Mutations in a minibinder designed against ClpS

The target is the ATP-dependent Clp protease adapter protein ClpS.

Target sequence: MVKEVPDQTPNNDEEGVITKEPPKSKKRKKPQKPGKFAVILHNDDYTPMEFVVYALQEVFNHPFDRAERIMLSVHKEGMGVAGIYRLEIAETKAYETAELAKENQYPLKITIEEIVE

Starting binder, a 92-residue miniprotein: MSEKAKKMIEEIEKASAEGVEVHKRTKDKKEHMKAFKKMLKLVYKINSSEDLEYLKEIRKELKEKVKKKKGKEAMAIKAFLSNLKRRIEELQ

The two are predicted to dock like this:
Amino acid sequence: MVKEVPDQTPNNDEEGVITKEPPKSKKRKKPQKPGKFAVILHNDDYTPMEFVVYALQEVFNHPFDRAERIMLSVHKEGMGVAGIYRLEIAETKAYETAELAKENQYPLKITIEEIVE
Amino acid sequence: MSEKAKKMIEEIEKASAEGVEVHKRTKDKKEHMKAFKKMLKLVYKINSSEDLEYLKEIRKELKEKVKKKKGKEAMAIKAFLSNLKRRIEELQ
Repeated sequence: MVKEVPDQTPNNDEEGVITKEPPKSKKRKKPQKPGKFAVILHNDDYTPMEFVVYALQEVFNHPFDRAERIMLSVHKEGMGVAGIYRLEIAETKAYETAELAKENQYPLKITIEEIVE
Repeated sequence: MSEKAKKMIEEIEKASAEGVEVHKRTKDKKEHMKAFKKMLKLVYKINSSEDLEYLKEIRKELKEKVKKKKGKEAMAIKAFLSNLKRRIEELQ
């Protein structure tokens, strides 16, 4: 019999048998606070500053003067933080920005980074 | 449409076309910034105005003109439109 069936336990606890109870290891939970995530725009030589400011106003709801400051960070420092959100919203904003850039044939790179407080 | 509004619209169209074209023509960051500063000057002129009817006239005309623009120039004009919408809302 056995050979080596070893193991049985690949996630499929079927059975029974020795593995009738799933391990209870899921009770621990720390940390508790949901993470915050920055949506980051990266500089390139082909995406116009006017597009970046437009996206910051429309997708991220920044007034022009803030959109300008973020865009200047992208231009001068290579990247800028467009906004900080919980993951689901950050992913939506990054996706919307990427689609807008794609529709206009700009190679704007957008990434998401967790903020450790 | 007033002559003041007509002139501002022409300047906005010119700055929008230049901003897009500079990025197509060169990778020189000084030229990119120079073109962008022309947009900044116009945005700040718009934001210094309290003449609601003038601003509404500009926004109305640019919304129609942007429908006739293609691609990258339309996007630049949309940046002005986003700012105009917010400024008009502030004054109402």

All structures and binding outcomes described here are computational predictions, and none has been measured.

The first variant carries H32Y in binder helix 2 and is predicted to be neutral. H32 only grazes target M49, whereas the tyrosine rests against that residue and hydrogen bonds to its backbone. Binder F36 meanwhile loses contact with target V53, which may offset the gain. The starting design remains the parent, the best design so far and the basis for further mutations.

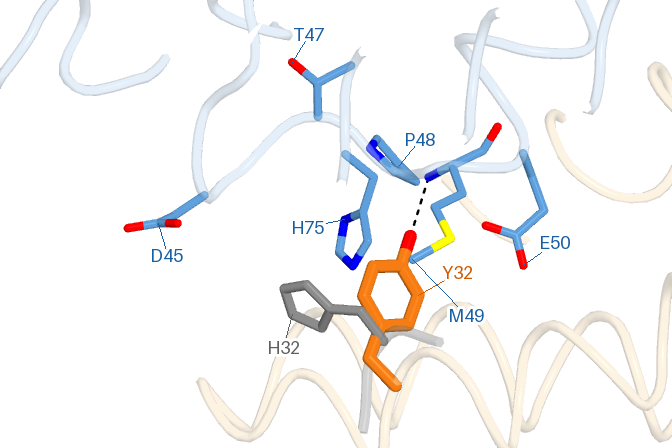
H32Y near target P48, M49 and E50, with the old side chain in gray, the new one in orange and target residues in blue. The close-ups each come from a single predicted structure, whose polar contacts are dashed; the description keeps to bonds found in a majority of the models.

With L40V in helix 2 and S82D in helix 4, predicted affinity decreases sharply. The valine still reaches target F64 and E68, as the leucine does. S82 hydrogen bonds to target E58, but the aspartate bonds to target Q57 instead and places a negative charge close to E58. Backbone hydrogen bonds linking binder A79 and N83 with Q57 also disappear. Charge repulsion is a plausible cause, although the smaller side chain at position 40 may contribute.

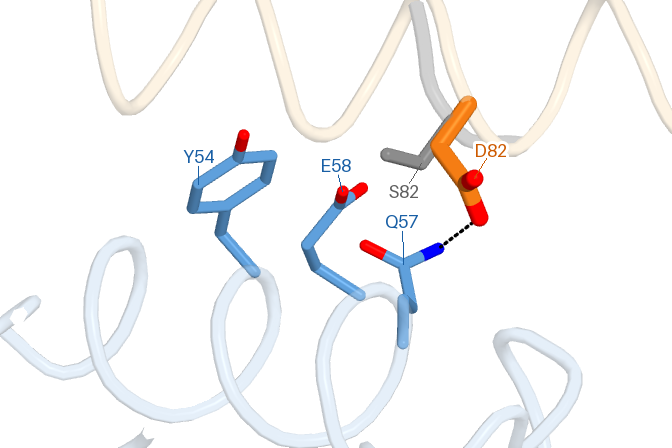
S82D with target Y54, Q57 and E58.

K72Q and S82T, both in helix 4, are together computed to be favorable. K72 only leans on target Y106, while the glutamine lies against target P48 and E50, hydrogen bonds to E50 and makes a backbone hydrogen bond with Y106. The threonine preserves the serine's contacts with target Q57 and E58, including the bond to E58. The richer contacts at position 72 may explain the gain, but neither mutation is tested alone. This variant becomes the parent.

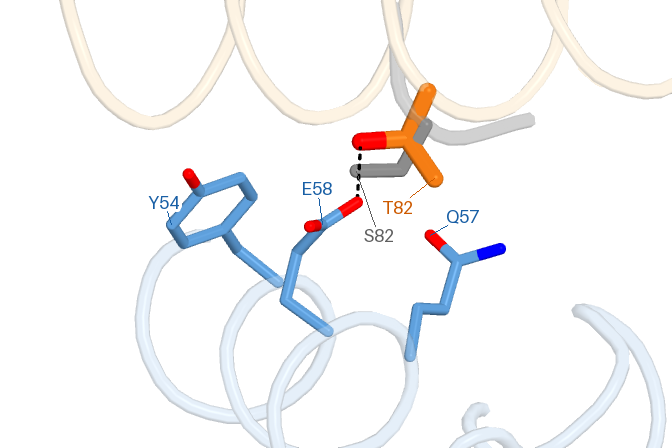
S82T beside target Y54, Q57 and E58.

L40Y is predicted to be deleterious. The tyrosine touches the same target residues as the leucine, F64 and E68, but its neighbors in helix 2 are disturbed. Binder Y44 loses both its hydrogen bond to E68 and its contact with F64, and binder F36 exchanges target E50 for E68. The aromatic ring is probably too bulky for this site, and L40 is retained.

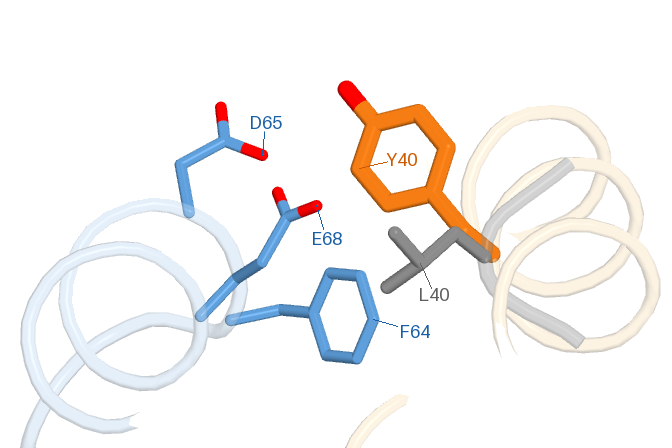
L40Y with target F64, D65 and E68.

The helix 4 pair K78E and R86E has a strongly negative predicted effect. Position 78 stays against target Y54 with either side chain. In the parent, R86 donates hydrogen bonds to the backbone of target Q57 and H62, which glutamate cannot do, and E86 merely touches target P63. The bond from binder N83 to Q57 is also lost. Two new acidic residues may additionally be a poor match for a surface that includes target E50 and E58.

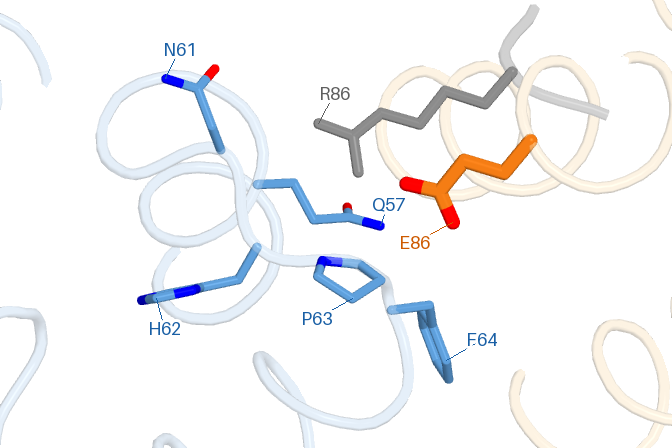
R86E with target Q57, N61, H62 and P63.

Predicted affinity is lower for the variant combining T82M and N83S. The methionine lies against target Y54 and Q57 but cannot reproduce the threonine's hydrogen bond to target E58. The serine keeps the asparagine's bond to Q57 but no longer reaches target F64. Each mutation thus removes an interaction from helix 4, and either loss could account for the result.

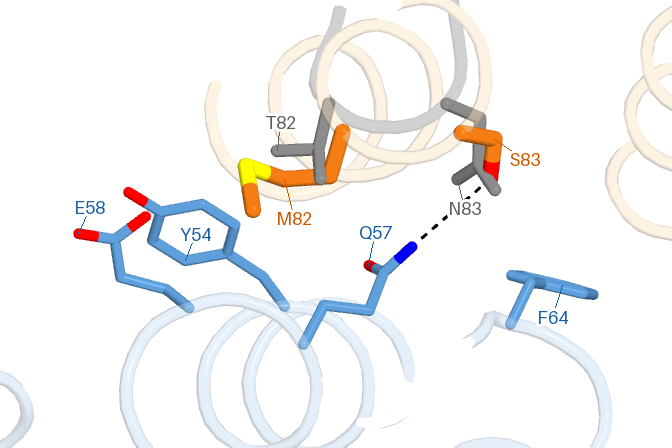
T82M and N83S with target Y54, Q57, E58 and F64.

M75I, in helix 4, increases predicted affinity. The methionine sits against target F51, Y54 and N104, and the isoleucine keeps these contacts while adding target E50. Binder A79, one helical turn away, also comes into contact with Y54. A branched, less flexible hydrophobic side chain appears to fit this partly aromatic patch more snugly. The gain belongs to this single mutation, which is carried into the new parent.

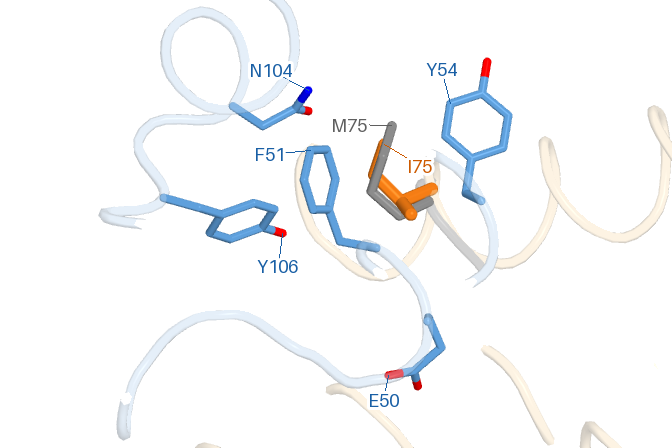
M75I among target E50, F51, Y54, N104 and Y106.

The combination of N47Y in helix 2 and N83Q is computed to be highly unfavorable. N47 is only marginally in contact with target F64, and the tyrosine finds no stable partner on the target. The glutamine remains on F64 but lacks the asparagine's hydrogen bond to target Q57. Binder Q72 also loses its bond to target E50, suggesting that the disturbance extends along helix 4.

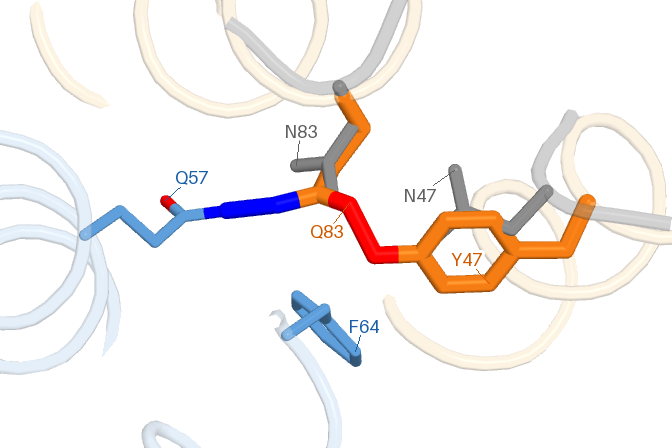
N83Q and N47Y with target Q57 and F64.

Predicted affinity falls steeply when Y44L is paired with N83M. Y44 rests on target F64 and hydrogen bonds to target E68, while the shorter leucine, which has no hydroxyl, makes no lasting contact. The methionine only brushes target Q57, giving up the asparagine's bond to that residue and its contact with F64. The variant therefore withdraws from F64 on two helices and removes two polar interactions, which together may explain the size of the drop.

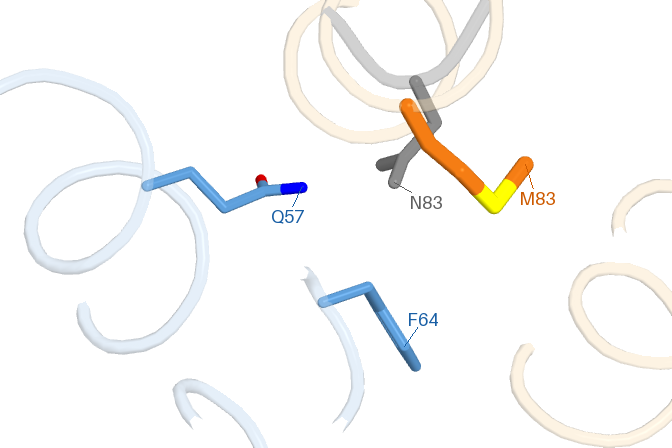
N83M with target Q57 and F64.

I75R together with N83Y is predicted to be strongly deleterious. No reliable bound arrangement is obtained, so contacts cannot be assigned to the new side chains. In the parent, I75 occupies the patch around target F51 and Y54, and N83 sits against target Q57 and F64. A long, charged arginine would plausibly suit the first site poorly, and a tyrosine might crowd the second.

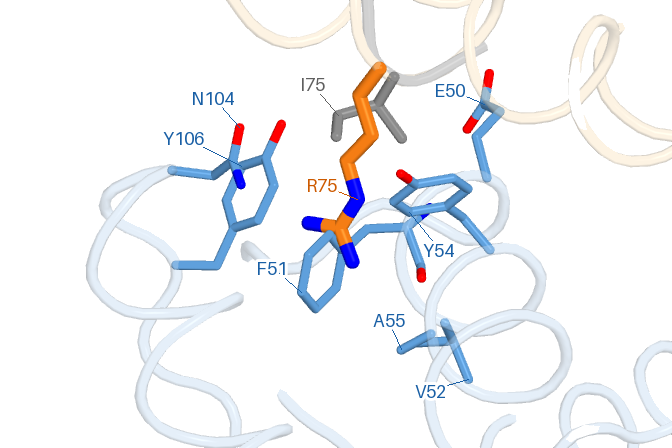
I75R laid onto the parent's pose, with target E50, F51, Y54, N104 and Y106.

For V20T in helix 1 combined with T82N, the predicted effect is positive. Position 20 has no persistent target contact with either side chain. The asparagine retains the contact with target Q57 and the hydrogen bond to target E58. Elsewhere, binder I75 reaches target Y106, A79 regains its backbone bond with Q57, and R86 bonds to the backbone of target N61, although N83 loses its bond to Q57. T82N may reseat helix 4 slightly, but an indirect effect of V20T cannot be excluded. Both mutations pass into the new parent.

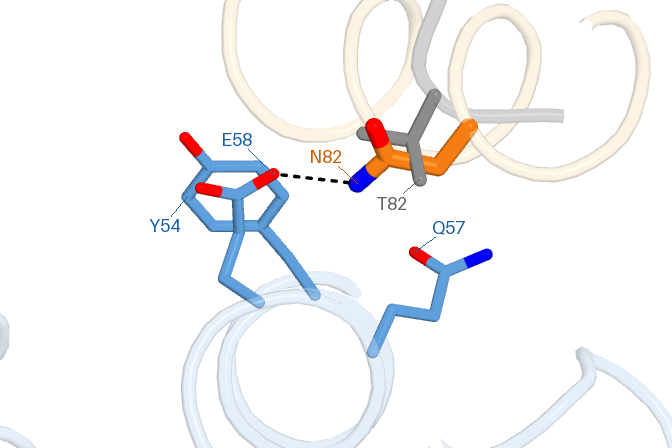
T82N next to target Y54, Q57 and E58.

Predicted affinity is much lower with F36Y and K78I. F36, in helix 2, nestles among target M49, E50, V53 and M71, and the tyrosine keeps all of these contacts except V53. The isoleucine lies on target Y54, as the lysine does. Hydrogen bonds from binder Y44 to target E68 and from binder R86 to target N61 are lost. A hydroxyl may be hard to accommodate in the largely nonpolar site around position 36, though the role of K78I is unresolved.

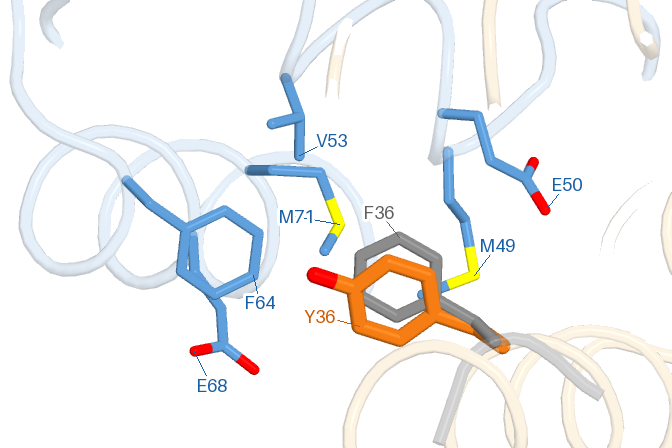
F36Y with target M49, E50, V53 and M71.

A variant with H23V in helix 1 and H32Y shows a large decrease in predicted affinity. H23 contacts target Y46 and P48 and hydrogen bonds to the Y46 backbone, while the valine keeps only P48. Y32 again bonds to the backbone of target M49, and binder K29 gains a salt bridge with target D45, but binder I75 loses target E50 and Y106. Because H32Y alone is predicted to be neutral in the starting design, removal of H23 is the likelier cause, although the parent has since changed.

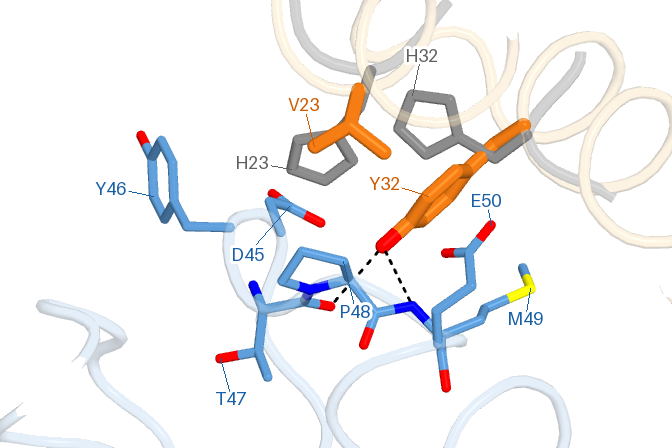
H32Y and H23V with target D45, Y46, P48 and M49.

G71T, in the loop preceding helix 4, and N82S are jointly computed to be unfavorable. The glycine has only a slight contact with target Y106, and the threonine meets target N104 instead. The serine maintains the hydrogen bond to target E58, so the contacts at these two positions offer no clear explanation. Farther away, binder H23 loses its hold on target Y46 and binder M33 leaves target L72, which may reflect a shift in how the binder sits.

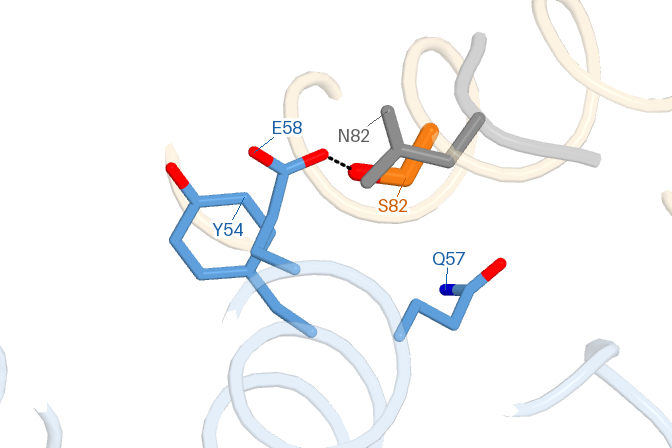
N82S with target Y54, Q57 and E58.

The predicted effect of Q72M with A76D is negative. The methionine lies against target P48 and E50 but cannot form the glutamine's hydrogen bond to E50. At position 76, also in helix 4, a small alanine resting on E50 gives way to a carboxylate close to that acidic side chain. E50 thus loses a bonding partner and gains a like-charged neighbor, and either change could be responsible.

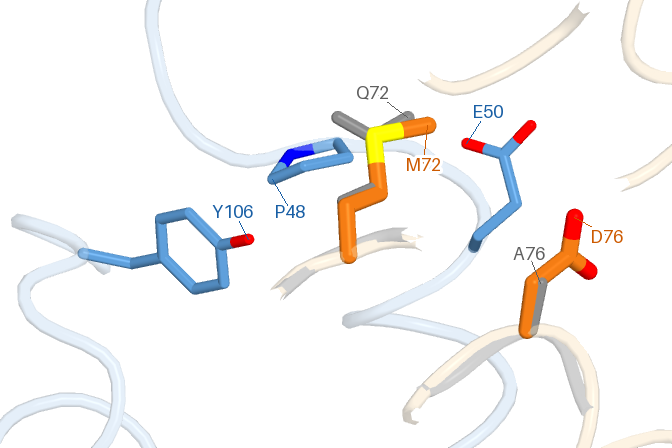
Q72M and A76D with target P48, E50 and Y106.

Combining I75F with N83Y lowers predicted affinity. The phenylalanine touches the same target residues as the isoleucine, namely E50, F51, Y54, N104 and Y106, and the tyrosine stays on target F64. Binder Q72 gains a backbone bond with Y106, while binder H23 loses its bond to the target Y46 backbone. These contacts explain little, though two larger rings may fit less comfortably. The parent is kept.

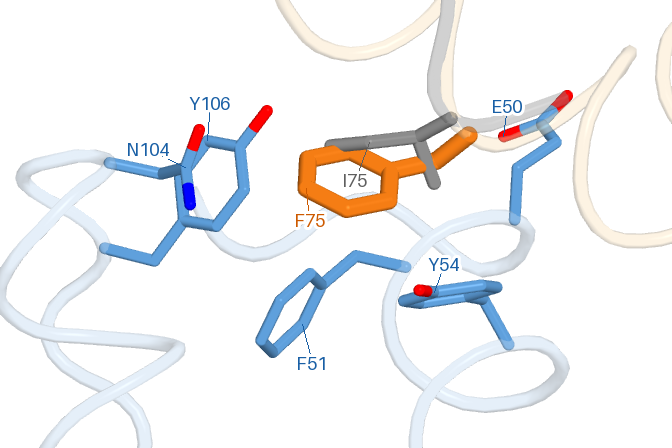
I75F with target E50, F51, Y54, N104 and Y106.

The best design overall carries V20T, K72Q, M75I and S82N, the last reached by way of threonine. Its predicted affinity is much higher than that of the starting design, and its interface is modelled with confidence.

Final binder sequence: MSEKAKKMIEEIEKASAEGTEVHKRTKDKKEHMKAFKKMLKLVYKINSSEDLEYLKEIRKELKEKVKKKKGQEAIAIKAFLNNLKRRIEELQ

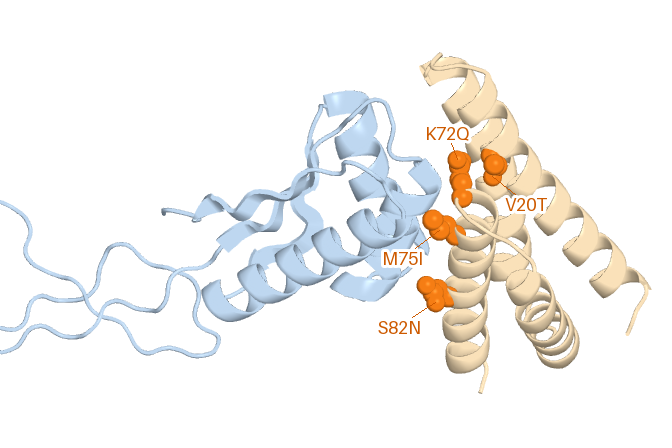
The final complex, with the target in pale blue, the binder in pale orange and side chains that differ from the start as orange spheres.

The predictions favor a binder with closely fitting hydrophobic side chains in helices 2 and 4. These are phenylalanine at position 36 against target M49, V53 and M71, leucine at 40 against target F64, and isoleucine at 75 against target F51, Y54 and Y106. Around them, the preferred designs offer hydrogen bond donors to the target's acidic residues, with binder Q72 facing E50, N82 facing E58 and Y44 facing E68. Binder H23 and R86 engage the backbone of target loops at Y46 and N61, and asparagine at 83, beside target F64, is retained over every replacement tried.

The predictions disfavor extra bulk at binder position 40. They also argue against acidic residues at 76, 82 and 86, arginine at 75, tyrosine at 36, and nonpolar replacements for the hydrogen-bonding side chains. Most of these preferences are inferred from paired mutations, and the most direct support is for leucine over tyrosine at position 40 and isoleucine over methionine at position 75.